Interviewer: The target is KDI90_10355, a UPF0102 protein from an Alphaproteobacteria bacterium.

Its sequence is: MRAAGEAVLSTGAGHKKKTYEKGVWAECLAGFYLNMRGYKIVARRYKTQHGEIDLIAERGEVLAIVEVKARGSIERALESVDIRTQRRIANAALMFLAERPEYADRAIRFDVIAVESPVKIVHLDNAWDAGP

The starting design, an 87-residue minibinder, is: FLEALEEYAAKIRALQGGKDTRDILESFEDSIRSFAKYLRRAAEEEPKLSPAERRERRRFLREFKAAILELAEETYEYLKEKKREAQ

Where does it sit on the target?

Designer: Mainly against a helix bearing the target's Trp25, Phe32, Asn35 and Met36, beside a strand carrying Lys40 and Arg44. The binder's second and third helices supply most of the contact. All structures and binding outcomes here are computed, with none tested by experiment.

Interviewer: The first step changes the binder's tyrosine 38 to tryptophan and isoleucine 68 to phenylalanine. What happens?

Designer: Tyr38 lies against the target's Val24 and Trp25, and Ile68 against its Phe32. By the model, the variant is less likely to bind than the start. It has no reliable placement. Larger rings may crowd the interface, though neither edit can be blamed alone.

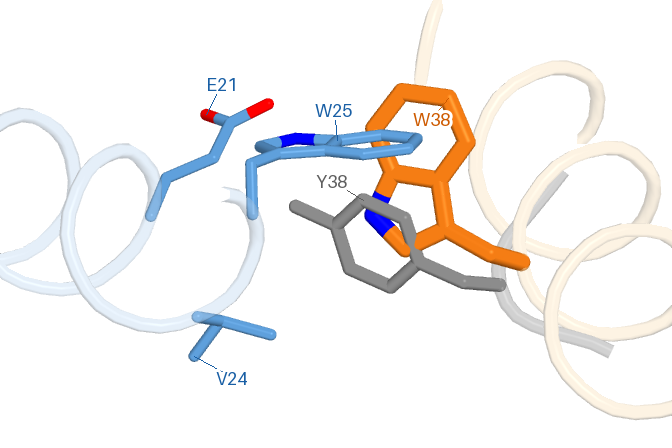
Tyrosine 38 to tryptophan is overlaid on the earlier pose, with the old side chain gray, the new one orange and target Glu21, Val24 and Trp25 blue. Each close-up shows one of several predicted models, with close polar atoms joined by dashes; the text follows the consensus of the predictions, so the two can differ.

Interviewer: What about leucine 39 to glutamate, leucine 61 to arginine and isoleucine 68 to methionine?

Designer: Leu39 has no consistent partner, while Leu61 meets target Trp25 and Ile68 meets target Phe32. Binding is predicted to be less likely, and the binder's position becomes uncertain. Putting charges in place of leucines could disturb hydrophobic packing, at the interface or within the binder.

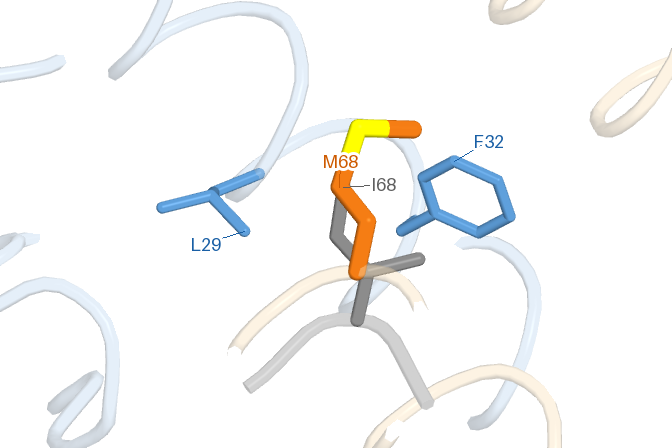
Isoleucine 68 to methionine is shown with target Leu29 and Phe32.

Interviewer: And serine 31 to isoleucine with phenylalanine 60 to methionine?

Designer: Ser31, on the second helix, touches target Phe32 and hydrogen-bonds to target Asn35. Phe60, on the third, rests on target Trp25. The model makes this variant less likely to bind and cannot place it convincingly. Losing either the hydroxyl or the aromatic ring might be responsible.

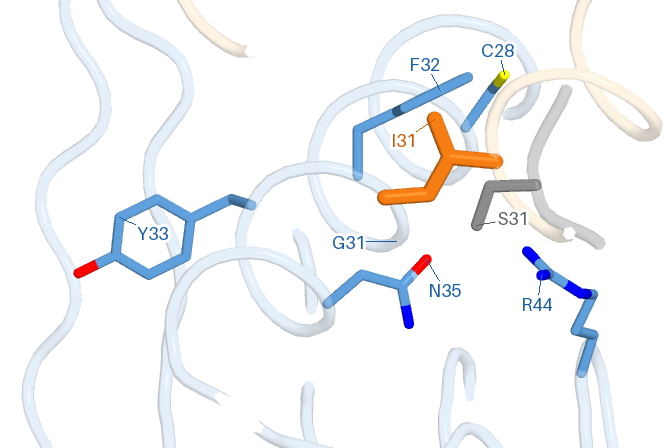
Serine 31 to isoleucine is overlaid on the earlier pose near target Phe32, Asn35 and Arg44.

Interviewer: What does arginine 41 to isoleucine do?

Designer: Arg41, on the second helix, makes no lasting contact with the target. The variant is about as likely to bind, by the model, so the start remains the best design so far. Isoleucine finds no partner either, which probably explains the indifference.

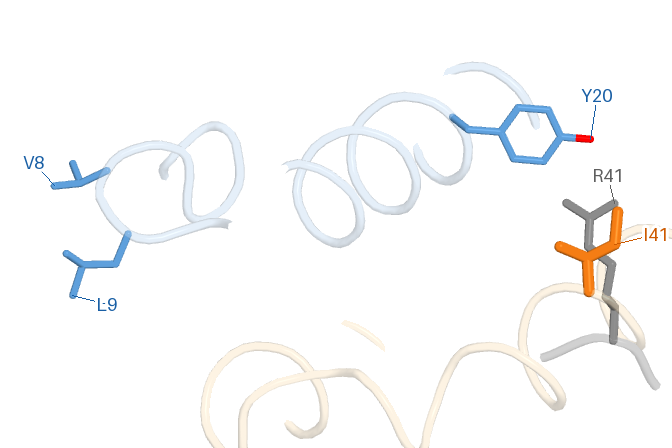
Arginine 41 to isoleucine is shown with target Val8, Leu9 and Tyr20.

Interviewer: How about leucine 71 to tyrosine?

Designer: Leu71, on the third helix, sits among the target's Leu29, Phe32, Tyr33 and Met36. With tyrosine, the design is more likely to bind, by the model, and becomes the best design so far. The ring touches the same residues, so it may simply cover this hydrophobic, partly aromatic patch more fully.

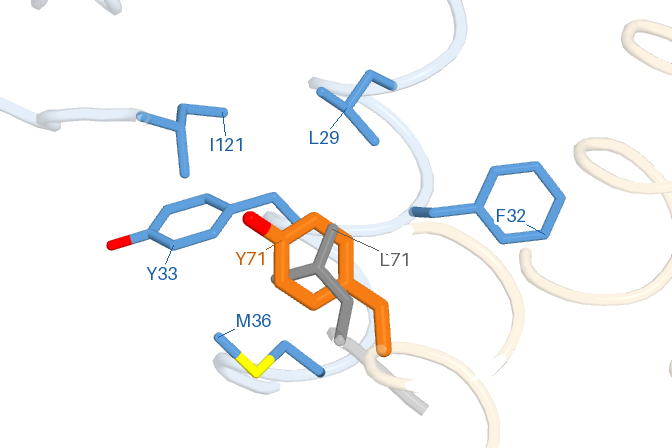
Leucine 71 to tyrosine is shown among target Leu29, Phe32, Tyr33 and Met36.

Interviewer: From there, a step changes glutamate 26 to lysine, alanine 42 to isoleucine and glutamate 63 to aspartate. How does it fare?

Designer: Glu26 forms a salt bridge with target Lys40, Ala42 has no regular contact, and Glu63 leans on target Pro118. The model finds binding far less likely, with no dependable arrangement of the pair. Setting lysine opposite lysine is a plausible cause, but the other edits may contribute.

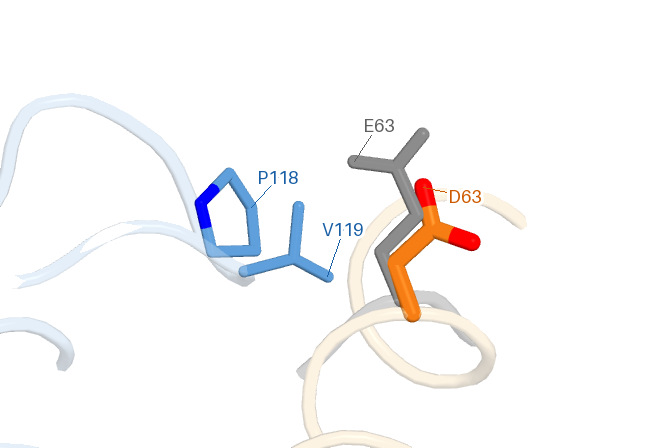
Glutamate 63 to aspartate is shown beside target Pro118 and Val119.

Interviewer: What about serine 31 to phenylalanine alone?

Designer: In the best design so far, Ser31 touches the target's Phe32 and hydrogen-bonds to its Asn35 and Arg44. This variant is far less likely to bind, by the model. No trustworthy placement emerges. Phenylalanine cannot supply those side-chain hydrogen bonds and is probably too bulky here.

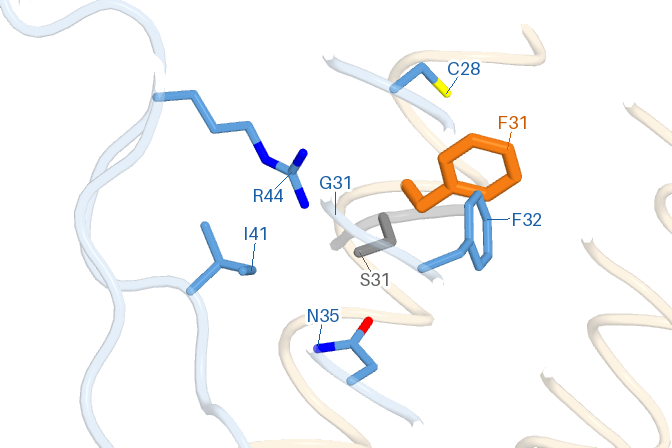
Serine 31 to phenylalanine is overlaid on the earlier pose near target Gly31, Phe32, Asn35 and Arg44.

Interviewer: And leucine 5 to aspartate with serine 31 to aspartate?

Designer: Leu5, on the first helix, only grazes target Phe32, and Ser31 has the contacts just described. Predicted binding becomes far less likely, and the docking is unresolved. Aspartate at 31 could attract target Arg44, but it cannot donate a hydrogen bond and is costly to bury. Aspartate at 5 might separately unsettle the binder's fold.

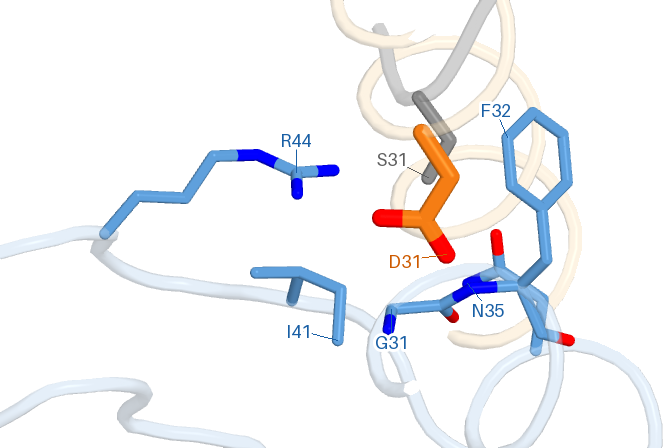
Serine 31 to aspartate is overlaid on the earlier pose near target Phe32, Asn35 and Arg44.

Interviewer: What happens with serine 31 to asparagine?

Designer: The edit replaces the same hydroxyl between the target's Asn35 and Arg44. The model rates the result more likely to bind, and it is carried forward. Asn31 keeps serine's partners, and also touches target Gly31 and hydrogen-bonds to its backbone. Elsewhere, the backbone of binder Phe28 gains a hydrogen bond to target Asn35, although binder Ala67 leaves target Pro118 and binder Glu45 nears the like-charged target Glu21. A compact, neutral amide that both donates and accepts hydrogen bonds seems to suit this spot.

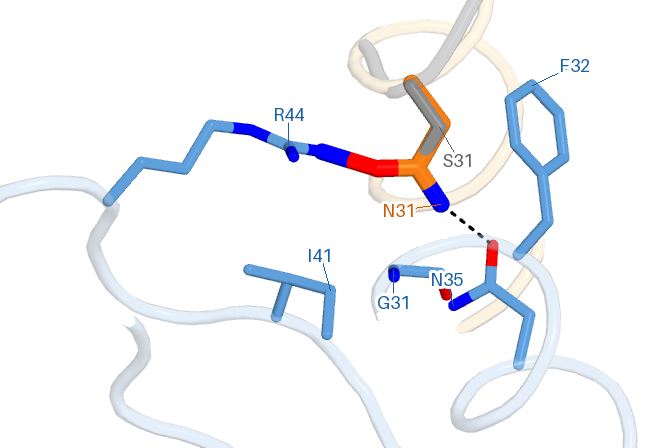
Serine 31 to asparagine is shown with target Gly31, Phe32, Asn35 and Arg44.

Interviewer: One helical turn away, what does serine 27 to tryptophan do?

Designer: Ser27 nestles against the target's Lys40 and Ile41, hydrogen-bonding to the Ile41 backbone and to target Asn35. Tryptophan leaves the design far less likely to bind, by the model, and without a clear position. The large ring probably cannot fit where serine approaches the strand so closely.

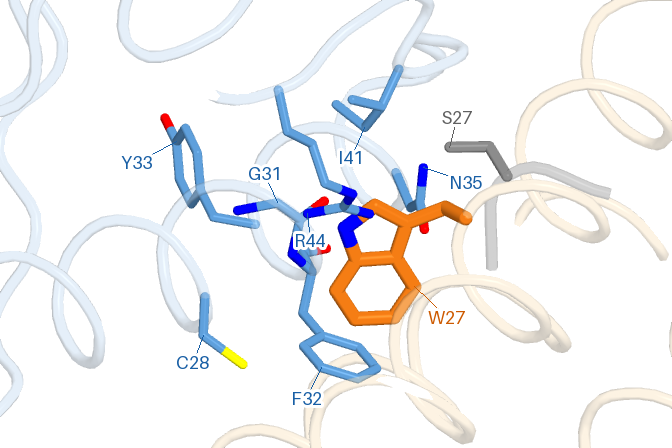
Serine 27 to tryptophan is overlaid on the earlier pose near target Phe32, Asn35 and Ile41.

Interviewer: How about arginine 41 to methionine, arginine 57 to leucine and tyrosine 71 to lysine?

Designer: Arg41 brushes target Tyr20, Arg57 forms a salt bridge with target Glu21, and Tyr71 covers its hydrophobic patch. The modelled likelihood of binding is about unchanged, and the edits are not kept. Met41 and Leu57 have no stable partners, while Lys71 retains the target's Phe32 and Tyr33, perhaps through its long hydrocarbon stem.

Other contacts shift too. The binder's Leu39, Phe60 and Ala67 gain the target's Trp25, Lys22 and Leu29, respectively, while its Ser27 and Phe64 lose packing against target Ile41 and Cys28. The gains may offset the losses.

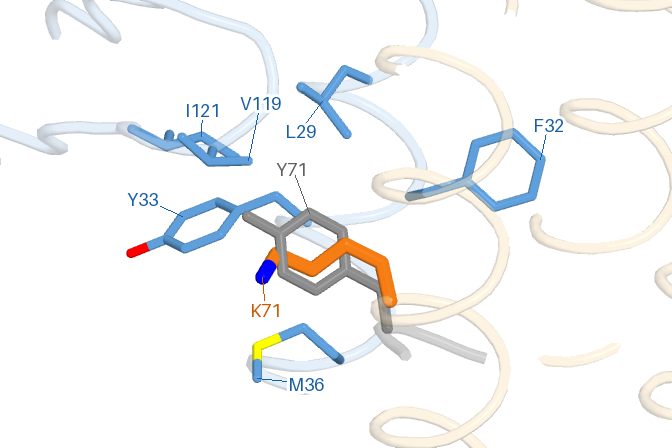
Tyrosine 71 to lysine is shown among target Leu29, Phe32, Tyr33 and Met36.

Interviewer: Another step pairs aspartate 20 to glutamate with serine 34 to glutamate. What follows?

Designer: Both are on the second helix, where Asp20 has no persistent contact and Ser34 just reaches target Arg44. Together the edits make binding more likely, by the model, and both stay. Glu20 skims target Gly38 and Glu34 lies along target Arg44, though binder Ser27 loses its packing against target Ile41. A longer, acidic side chain plausibly suits the arginine, but neither edit is tried alone.

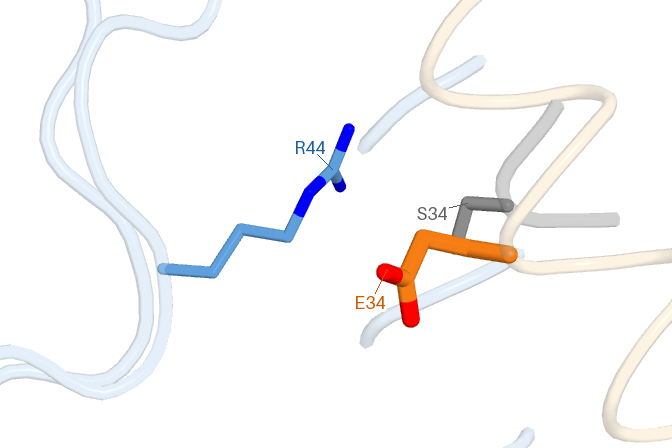
Serine 34 to glutamate is shown beside target Arg44.

Interviewer: What about phenylalanine 35 to isoleucine, phenylalanine 64 to leucine and tyrosine 78 to arginine?

Designer: Phe35 contacts the target's Trp25, Cys28 and Phe32. Phe64 meets its Trp25, Cys28, Leu29 and Val119, and Tyr78 rests on its Gly38. The combination is more likely to bind, by the model, and becomes the best design so far.

Ile35 keeps target Cys28 and Phe32, and Leu64 keeps target Trp25 and Leu29. Arg78 hydrogen-bonds to the backbone of target Met36, while binder Thr75 stops packing against that residue. The smaller side chains may seat more comfortably, or the new hydrogen bond may help; this step cannot separate them.

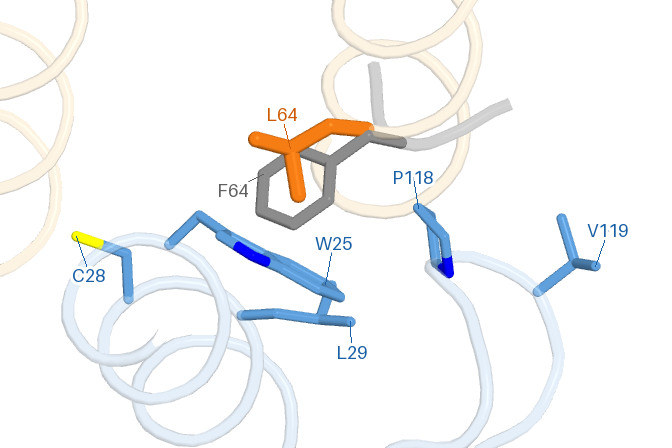
Phenylalanine 64 to leucine is shown with target Trp25, Cys28, Leu29 and Val119.

Interviewer: And arginine 57 to leucine by itself?

Designer: Arg57, on the third helix, still pairs with target Glu21. The model sees the variant as about equally likely to bind, so arginine stays. Leucine makes no regular contact, while the binder's Ile24 and Ser27 gain packing against target Asn35 and Ile41. The salt bridge appears dispensable, perhaps because water competes for both charges.

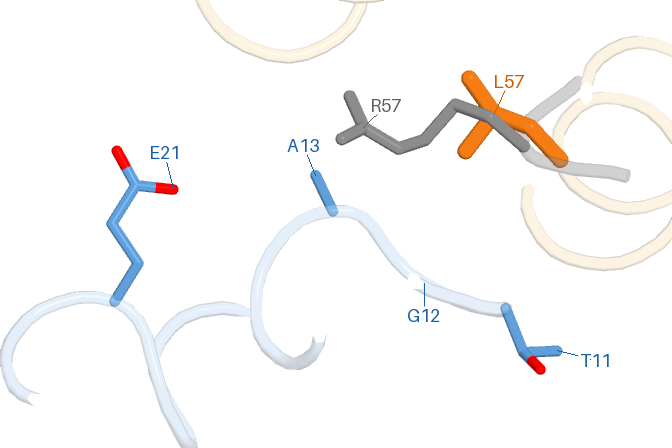
Arginine 57 to leucine is shown with target Thr11, Gly12, Ala13 and Glu21.

Interviewer: What does phenylalanine 28 to valine do?

Designer: Phe28, on the second helix, touches target Phe32, and its backbone hydrogen-bonds to target Asn35. Binding is predicted to be roughly as likely as before, and the edit is not adopted. Val28 rests against target Asn35 instead, and binder Ile24 picks up target Tyr39, which may compensate for the missing ring.

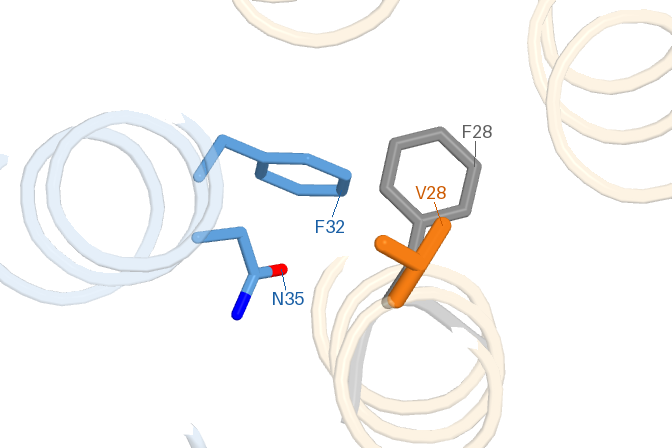
Phenylalanine 28 to valine is shown beside target Phe32 and Asn35.

Interviewer: How about leucine 5 to valine, serine 27 to glutamate and tyrosine 71 to leucine?

Designer: Leu5 touches target Phe32. Ser27 lies against the target's Lys40 and hydrogen-bonds to its Asn35 and Ile41 backbone. Tyr71 covers target Leu29, Phe32, Tyr33 and Met36. By the model, this variant is far less likely to bind.

Val5 and Leu71 keep the same partners. Glu27 lies against target Lys40 and Ile41 but lacks serine's hydrogen bonds. That loss may add to the cost of restoring leucine at 71, which scored below tyrosine earlier. An unfavorable approach between binder Asp23 and target Glu58 disappears without rescuing the design.

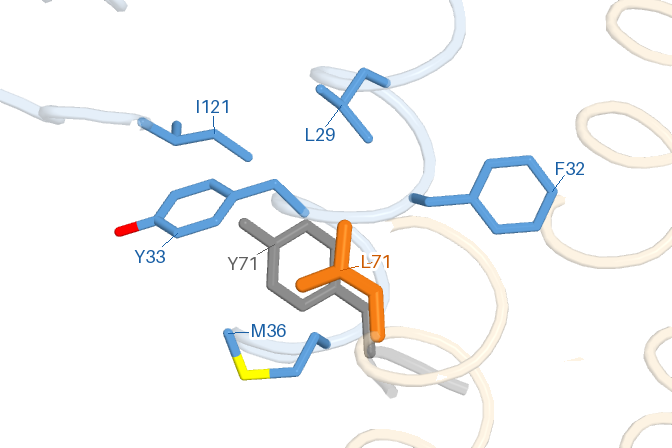
Tyrosine 71 to leucine is shown among target Leu29, Phe32, Tyr33 and Met36.

Interviewer: Which design is best overall?

Designer: The one carrying Glu20, Asn31, Glu34, Ile35, Leu64, Tyr71 and Arg78. It is far more likely to bind than the start, by the model, and its interface is predicted with confidence.

Its sequence is: FLEALEEYAAKIRALQGGKETRDILESFEDNIREIAKYLRRAAEEEPKLSPAERRERRRFLRELKAAILEYAEETYERLKEKKREAQ

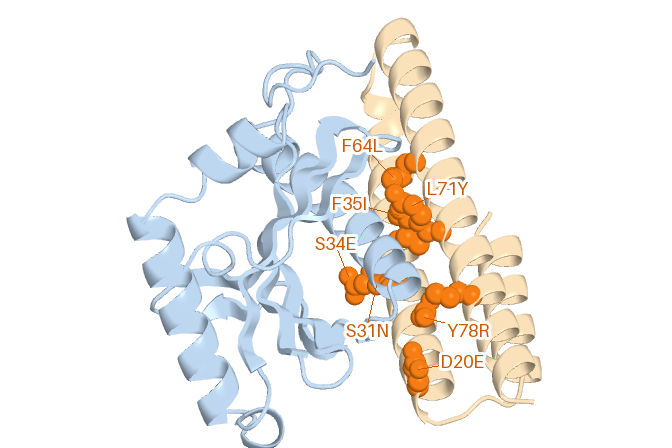
The whole final complex shows the target in pale blue and the binder in pale orange, with side chains that differ from the start as orange spheres.

Interviewer: So what does this target want from a binder?

Designer: The predictions favor compact, neutral hydrogen-bonding residues facing target Asn35 and the nearby backbone: serine at binder position 27 and asparagine at 31. They also favor hydrophobic cover for the target's Trp25, Leu29 and Phe32, supplied by binder positions such as 35, 38, 60, 64 and 68. Isoleucine and leucine suffice at 35 and 64, while tyrosine is preferred to leucine at 71.

Around that core, the favored design sets acidic Asp23, Glu26, Asp30 and Glu34 against the target's Lys40, Arg44 and Arg45, and offers Arg78 to the backbone of target Met36. Binder positions 28, 41 and 57 tolerate the replacements tried.

The clearest thing to avoid is a bulky ring at binder position 27 or 31. Combined edits also suggest caution with acidic residues there, a positive charge facing target Lys40, larger rings at binder positions 38 and 68, and charges replacing the binder's leucines at 5, 39 and 61.